# A minibinder for a molybdopterin biosynthesis protein

The target was a molybdopterin biosynthesis protein from Gammaproteobacteria. Its site combined helices bearing both nonpolar and polar side chains with neighboring loops and short stretches of strand.

Target sequence: MTFFNNNYANNECLGVVLAGGLSSRMGQDKAKLLRNNTDMLNFSKQLLIDSGISNIVVSGDQYDIPDKIKQSGPVGGIYSVLSNFPQAKALLILPVDLPFMTTKALANLRLKGELSQKATYFEGHSIPLYLPNNSYVELFLSTVFSSSVRVNITKPTAKTTNKSGPSIKALLQQVPHHAIQCHDNKALFNTNTPEQWQQAMKQF

Starting binder, 78 residues: SKMTKEEKIKALKKLIKMLPEQLEFNLDQLENGGTASKTFGKNDPYGYDDDDPYGGTPEFVLAQYSYLIIKMIEVLNS

The two are predicted to dock like this:
Amino acid sequence: MTFFNNNYANNECLGVVLAGGLSSRMGQDKAKLLRNNTDMLNFSKQLLIDSGISNIVVSGDQYDIPDKIKQSGPVGGIYSVLSNFPQAKALLILPVDLPFMTTKALANLRLKGELSQKATYFEGHSIPLYLPNNSYVELFLSTVFSSSVRVNITKPTAKTTNKSGPSIKALLQQVPHHAIQCHDNKALFNTNTPEQWQQAMKQF
Amino acid sequence: SKMTKEEKIKALKKLIKMLPEQLEFNLDQLENGGTASKTFGKNDPYGYDDDDPYGGTPEFVLAQYSYLIIKMIEVLNS
Repeated sequence: MTFFNNNYANNECLGVVLAGGLSSRMGQDKAKLLRNNTDMLNFSKQLLIDSGISNIVVSGDQYDIPDKIKQSGPVGGIYSVLSNFPQAKALLILPVDLPFMTTKALANLRLKGELSQKATYFEGHSIPLYLPNNSYVELFLSTVFSSSVRVNITKPTAKTTNKSGPSIKALLQQVPHHAIQCHDNKALFNTNTPEQWQQAMKQF
Repeated sequence: SKMTKEEKIKALKKLIKMLPEQLEFNLDQLENGGTASKTFGKNDPYGYDDDDPYGGTPEFVLAQYSYLIIKMIEVLNS
């Protein structure tokens, strides 16, 4: 459970850890994998804290902010966070599968996003993501997730999979965005498989 | 479900501003080659998707404009 101070939420960047979704290639919940003396969820939360974020929520069905719409993908998690915190100025979004991510990289990502007021990400990687809560984001999310309009317009030929929801790539195609370079080569190494996790563990 | 007059005015002012902002963004993307050129690897589970109908497709862009128009009508009729 995350304790939240309303005074900070009204004016601040909200930290988001994406802990939901499938861990099928890993065979277990990636958020619970142990990095030294802490699990990846707590490691990720601490990275956000150490980068200067005061308020943090965990997105996921068994965490602080469950998805409002089942099987809606990572953007559905973002939608659910913004529905609960509509006054947040921006989100700094971090996954649980980056065991080498650093506070320096996240702080730089936040700084560049704040200066540009654009959705900001590292080249080649859709998260971590600095996402301003602006009208472009609101329109995208409303169009995708509004039941009164979305169903009528987008229905005829789309695949109707029960896992369907927009990717972060799709969001970025409709909002102002900016890629920056990450100068730490291994910070963006993600662990999607047991082999990748075992490789990471050799370097803890 | 019933909106006050002040709520209707506030909602309409917001909706009216969103349409030209999105249109100018989409025009800038066309002029400057900023279409869906983002490349994310298959090892990026959050950025990669198979046939994603929601991004910069003409159908989705039209859906966004249609959403705004329909919401304005709903506010006027509320």

All structures and outcomes here were predicted by a model, not measured. Each variant was compared with the parent, the best design up to that point. Changed positions belong to the binder, and their contact partners to the target.

## L to V at position 68, I to H at position 70

In the binder's third helix, L68 rested on target L139 and I70 on V149. Replacing both brought a predicted gain, and the variant became the parent. V68 only grazed L139, while H70 kept the V149 contact. Contacts formed elsewhere, including a hydrogen bond from binder T35 to H177, may have contributed.

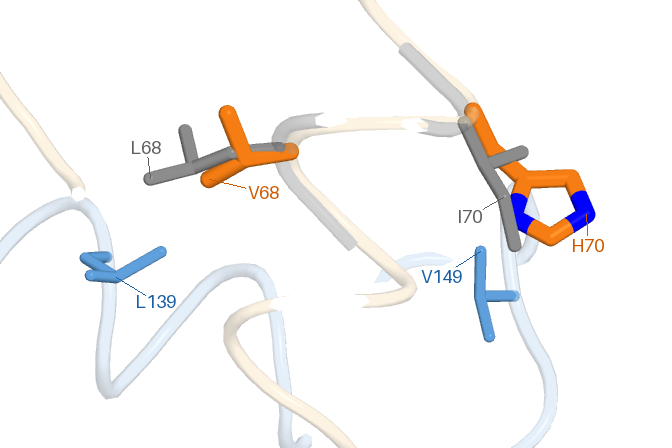
Positions 68 (L to V) and 70 (I to H) beside L139 and V149, with old side chains gray, new ones orange and target residues blue. Each close-up shows one of several predicted models, with close polar atoms joined by dashes; the description keeps to bonds found in a majority of the models.

## K to I at position 71, E to R at position 74

Farther along that helix, K71 and E74 brushed target S148. Predicted binding was sharply reduced, and the parent stayed. I71 had no lasting partner, and R74 still brushed S148. Binder M18 lost its packing on L139, but the local contacts did not explain so large a loss.

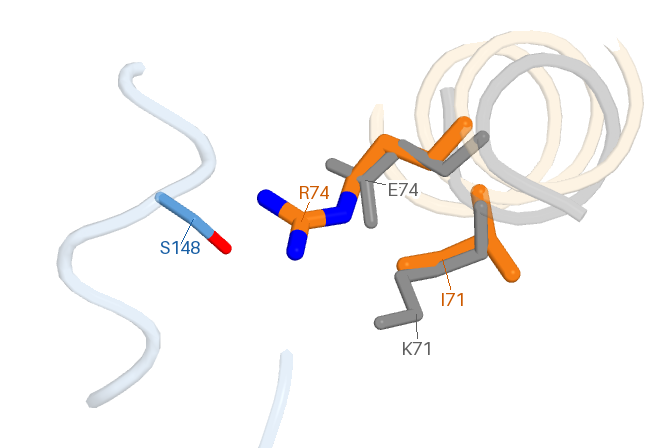
Positions 71 (K to I) and 74 (E to R) near target S148.

## D to N at position 44, G to D at position 47

Both loop residues hydrogen-bonded to target S126, and D44 also lay against H125. Predicted binding was essentially unchanged, so neither change was kept. N44 retained only a bond to the S126 side chain, while D47 bonded to S126 and the backbone of I168 and K169, perhaps compensating.

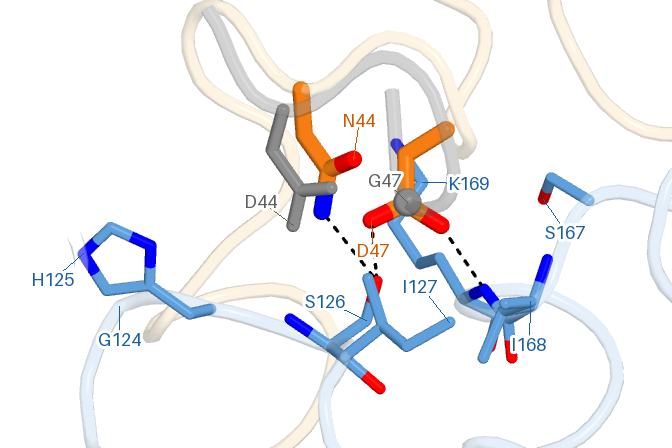
Positions 44 (D to N) and 47 (G to D) with target S126, I168 and K169.

## D to V at position 49, E to L at position 59

Loop residue D49 formed a salt bridge with target K163, and third-helix E59 leaned on I153. The variant was predicted to bind about as well and was set aside. V49 met S167, and L59 made no steady contact, suggesting that neither original interaction was essential.

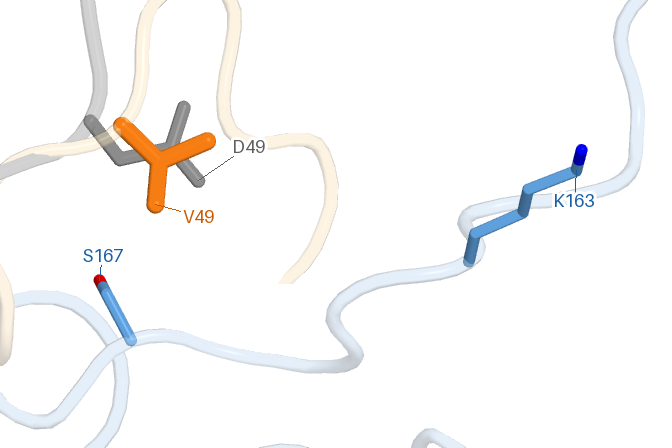
D to V at position 49, with target K163 and S167.

## G to D at position 34, F to L at position 40

Loop residue G34 had no regular partner, while second-helix F40 sat among target Y121, G124, H125, S126, K169 and L172. The changes were predicted to stabilize the complex and were carried forward. D34 hydrogen-bonded to Q173, and L40 gave up only G124 and L172. Binder S37 gained bonds to K169 and Q173. The smaller leucine may have let this polar network settle, though neither change was tested alone.

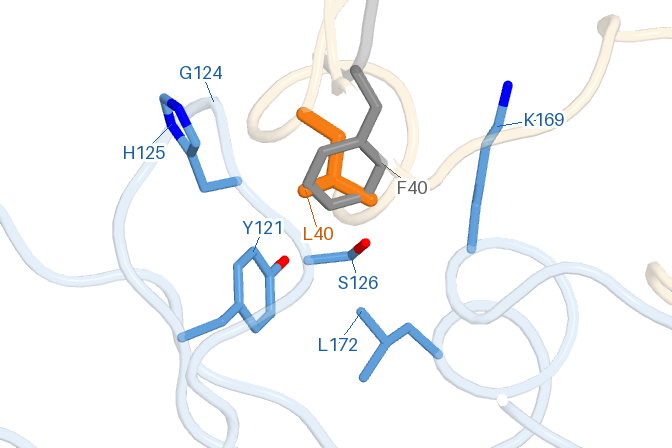
F to L at position 40, among target Y121, H125, S126 and K169.

## L to Y at position 40, D to G at position 52

L40 nestled against target Y121, H125, S126 and K169, and loop residue D52 hydrogen-bonded to S167. A large predicted loss left the parent in place. Y40 held only K169, and G52 lost contact. Tyrosine may have fitted poorly, and glycine may have loosened the loop.

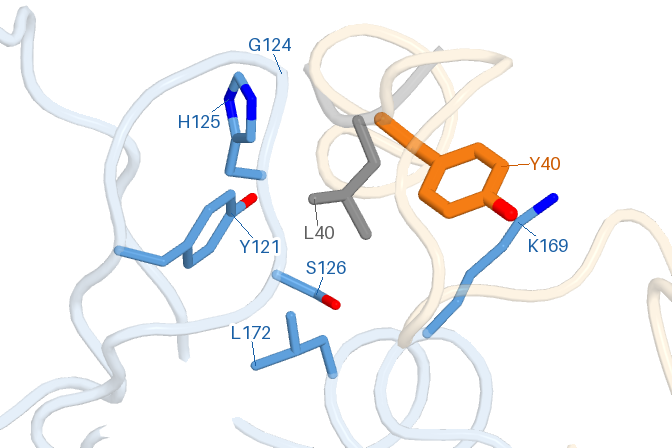
L to Y at position 40, with target Y121, H125 and K169.

## L to W at position 40, P to W at position 53

L40 occupied the same patch around target H125, while loop residue P53 touched I153. Predicted binding was reduced, and both changes were dropped. W40 reached L172, Q173 and H177 but left H125, and W53 added partners including V144 and P166. Binder D34 lost its hold on Q173, so the added bulk may have disrupted the polar network.

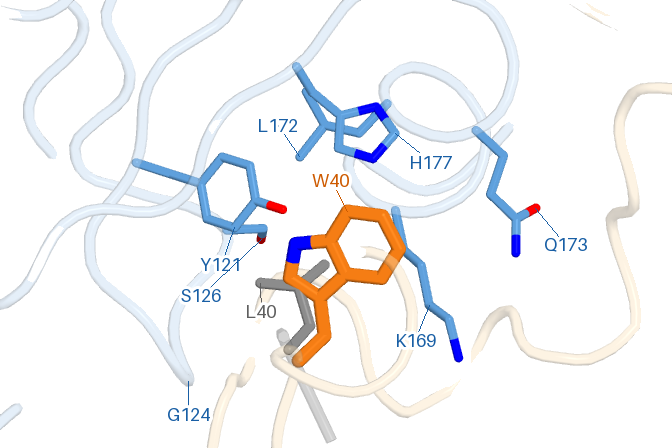
L to W at position 40, with target Y121, L172, Q173 and H177.

## S to N at position 37, D to N at position 52

Second-helix S37 hydrogen-bonded to target K169 and Q173, and D52 to S167. With predicted binding about level, the parent remained. N37 kept K169, while N52 left S167 for A170 and a bond to Q173. The S167 bonds therefore appeared replaceable.

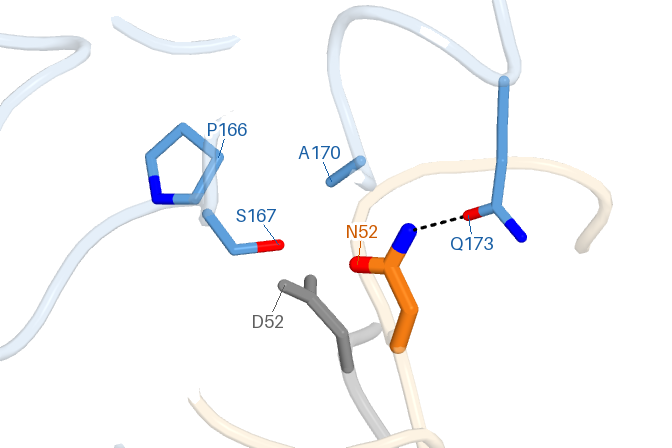
D to N at position 52, with target S167, A170 and Q173.

## A to I at position 63, H to I at position 70

On the third helix, A63 met target V151 and H70 met V149. No clear predicted gain or loss followed, and the parent was retained. I63 packed against T143 and I153, whereas I70 hardly reached V149, possibly an even trade in nonpolar contact.

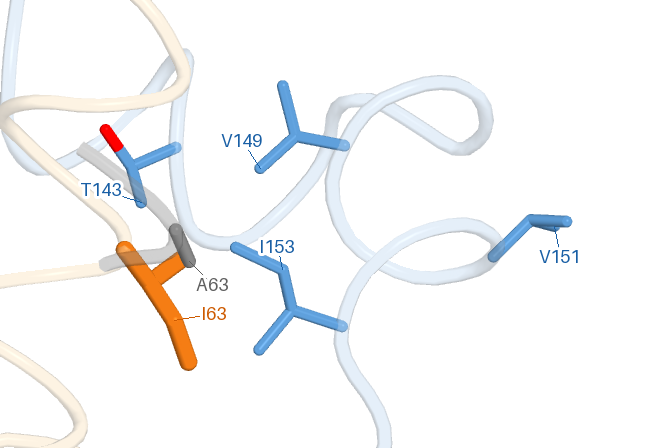
A to I at position 63, with target T143, V151 and I153.

## Y to K at position 54, G to T at position 55

In the loop, Y54 covered target F140, V144, G165 and P166, while G55 skimmed A170, Q173 and Q174. Predicted binding hardly moved, and the changes were not kept. K54 disengaged, but T55 pressed on Q174 and binder P53 on F140, which may have made up for the missing ring.

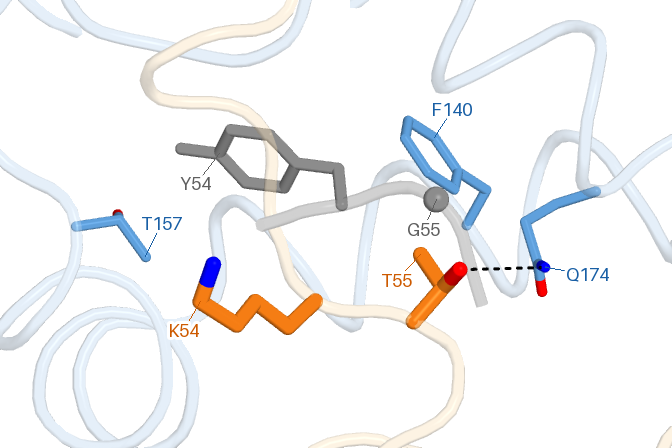
Positions 54 (Y to K) and 55 (G to T) near target F140 and Q174, with the old binder superimposed on the new pose.

## P to S at position 20, V to L at position 68

First-helix P20 had no steady partner, and V68 scarcely reached target L139. Predicted binding improved, making this variant the parent. S20 also lacked a partner, but L68 restored packing on L139. Binder N26 and G55 gained hydrogen bonds to Q174, and G56 to Q173. Removing proline may have regularized the helix, and leucine's reach may have helped, although valine had also featured in a predicted gain.

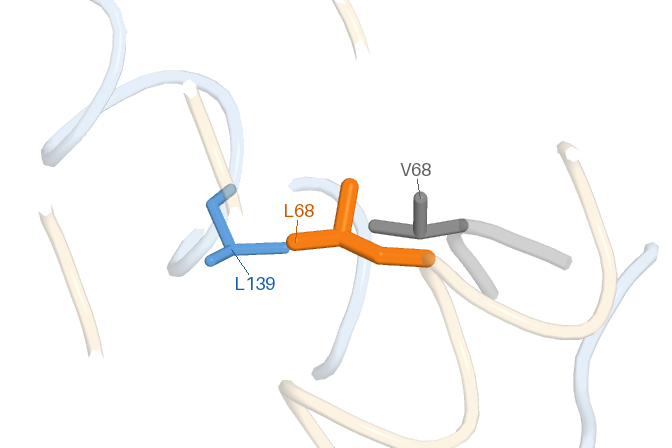
V to L at position 68, beside target L139.

## Y to F at position 46, L to Y at position 68

Loop residue Y46 lay on target P95 and I127 and hydrogen-bonded to D97, while L68 touched L139. The pair was predicted to destabilize the complex and was discarded. F46, lacking the hydroxyl, lost D97 but gained P74 and a backbone bond to I168. Y68 kept L139, yet binder M18 lost E138 and L139, and binder K14 lost its salt bridge to E138. Crowding near L139 or the missing hydroxyl could have been responsible.

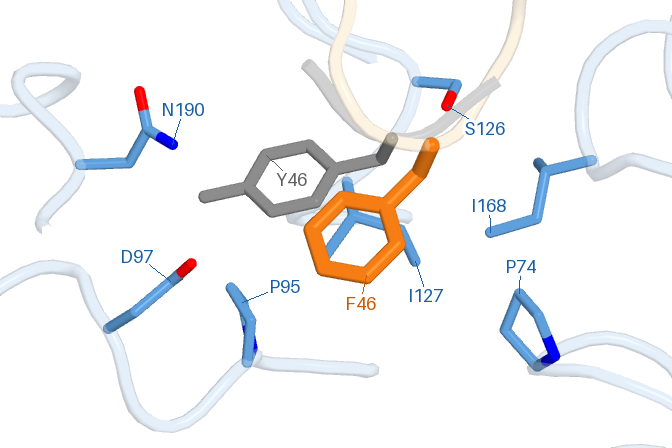
Y to F at position 46, with target P74, P95, D97 and I127.

## E to K at position 21, Y to R at position 54

First-helix E21 hydrogen-bonded to target S135 and rested on Y136, and Y54 contacted V144, G165 and P166. Predicted binding stayed much the same, as did the choice of parent. K21 preserved both contacts, suggesting that charge mattered little there. R54 lay along G165 and P166, bonding to the backbone of S164 and G165.

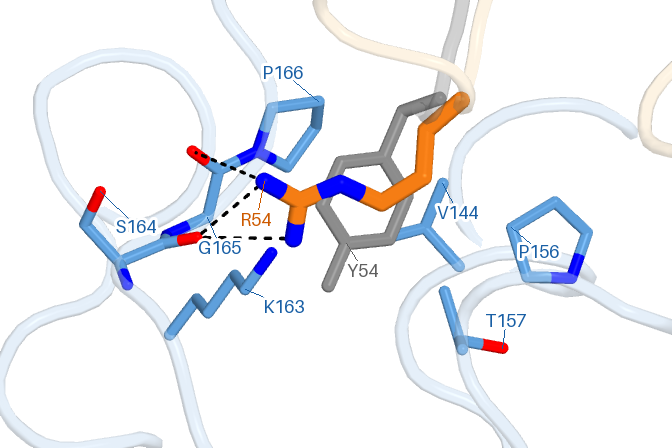
Y to R at position 54, with target S164, G165 and P166.

## Q to A at position 22, D to K at position 34

First-helix Q22 touched target L139 and hydrogen-bonded to the side chain and backbone of Q174, while D34 bonded to Q173. The result was a predicted loss, so the parent stood. A22 merely grazed L139, and K34 found no stable partner. Losing bonds to the adjacent target glutamines was the likely cause, though each change's share was unresolved.

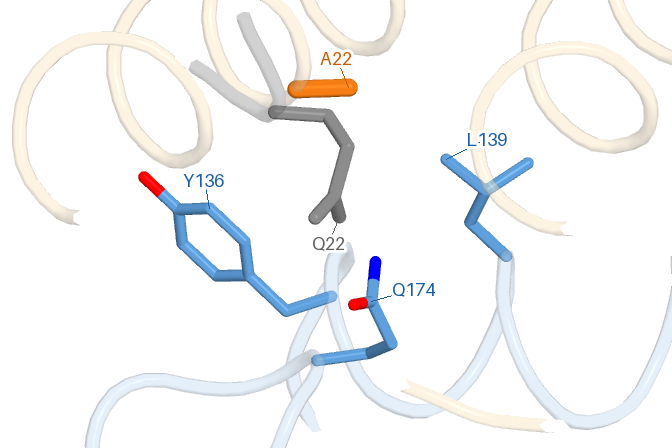
Q to A at position 22, with target Y136, L139 and Q174.

## S to N at position 37, Y to H at position 46

S37 bridged target K169 and Q173, and Y46 engaged P95, D97 and I127. Predicted binding was effectively unchanged, and the variant was not adopted. N37 bonded only to K169. H46 reproduced tyrosine's contacts, including the D97 bond, probably because it too offered a ring able to donate a hydrogen bond.

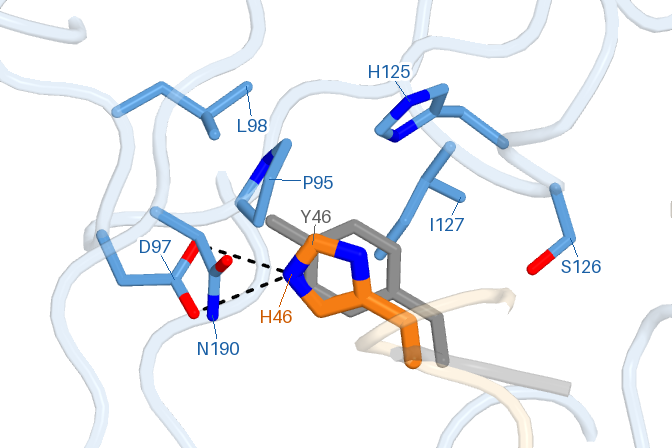
Y to H at position 46, with target P95, D97 and I127.

## The final design

Best design overall: SKMTKEEKIKALKKLIKMLSEQLEFNLDQLENGDTASKTLGKNDPYGYDDDDPYGGTPEFVLAQYSYLIHKMIEVLNS

It differed from the start by P to S at position 20, G to D at position 34, F to L at position 40 and I to H at position 70. Together these gave a large predicted gain and a confidently modelled interface.

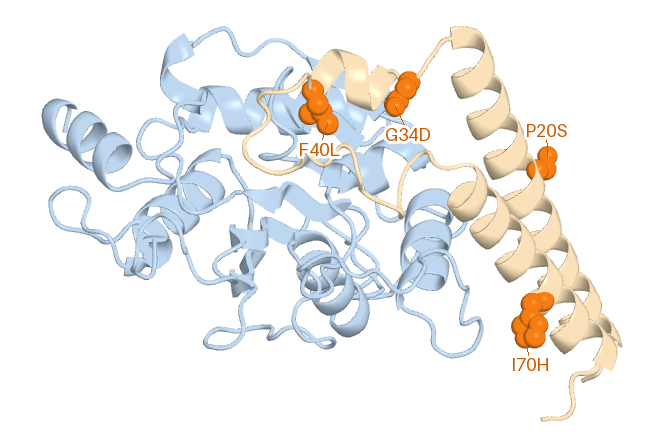
The final complex, with the target pale blue, the binder pale orange and side chains differing from the start as orange spheres.

## What the target wanted from a binder

The predictions favored nonpolar cover for target L139, supplied by binder M18, Y67 and L68, alongside hydrogen bonds to target Q173 and Q174 from residues such as Q22 and D34. Binder F25 and F60 added broad aromatic packing but were never varied. Leucine was favored at position 40, and a hydrogen-bonding ring, tyrosine or histidine, at 46.

Binder positions 21, 49 and 54 tolerated quite different chemistry. The predictions argued against aromatics at 40, tyrosine at 68, phenylalanine at 46, glycine at 52, alanine at 22 with lysine at 34, and isoleucine at 71 with arginine at 74. Because all changes came in pairs, each single-position preference remained an inference.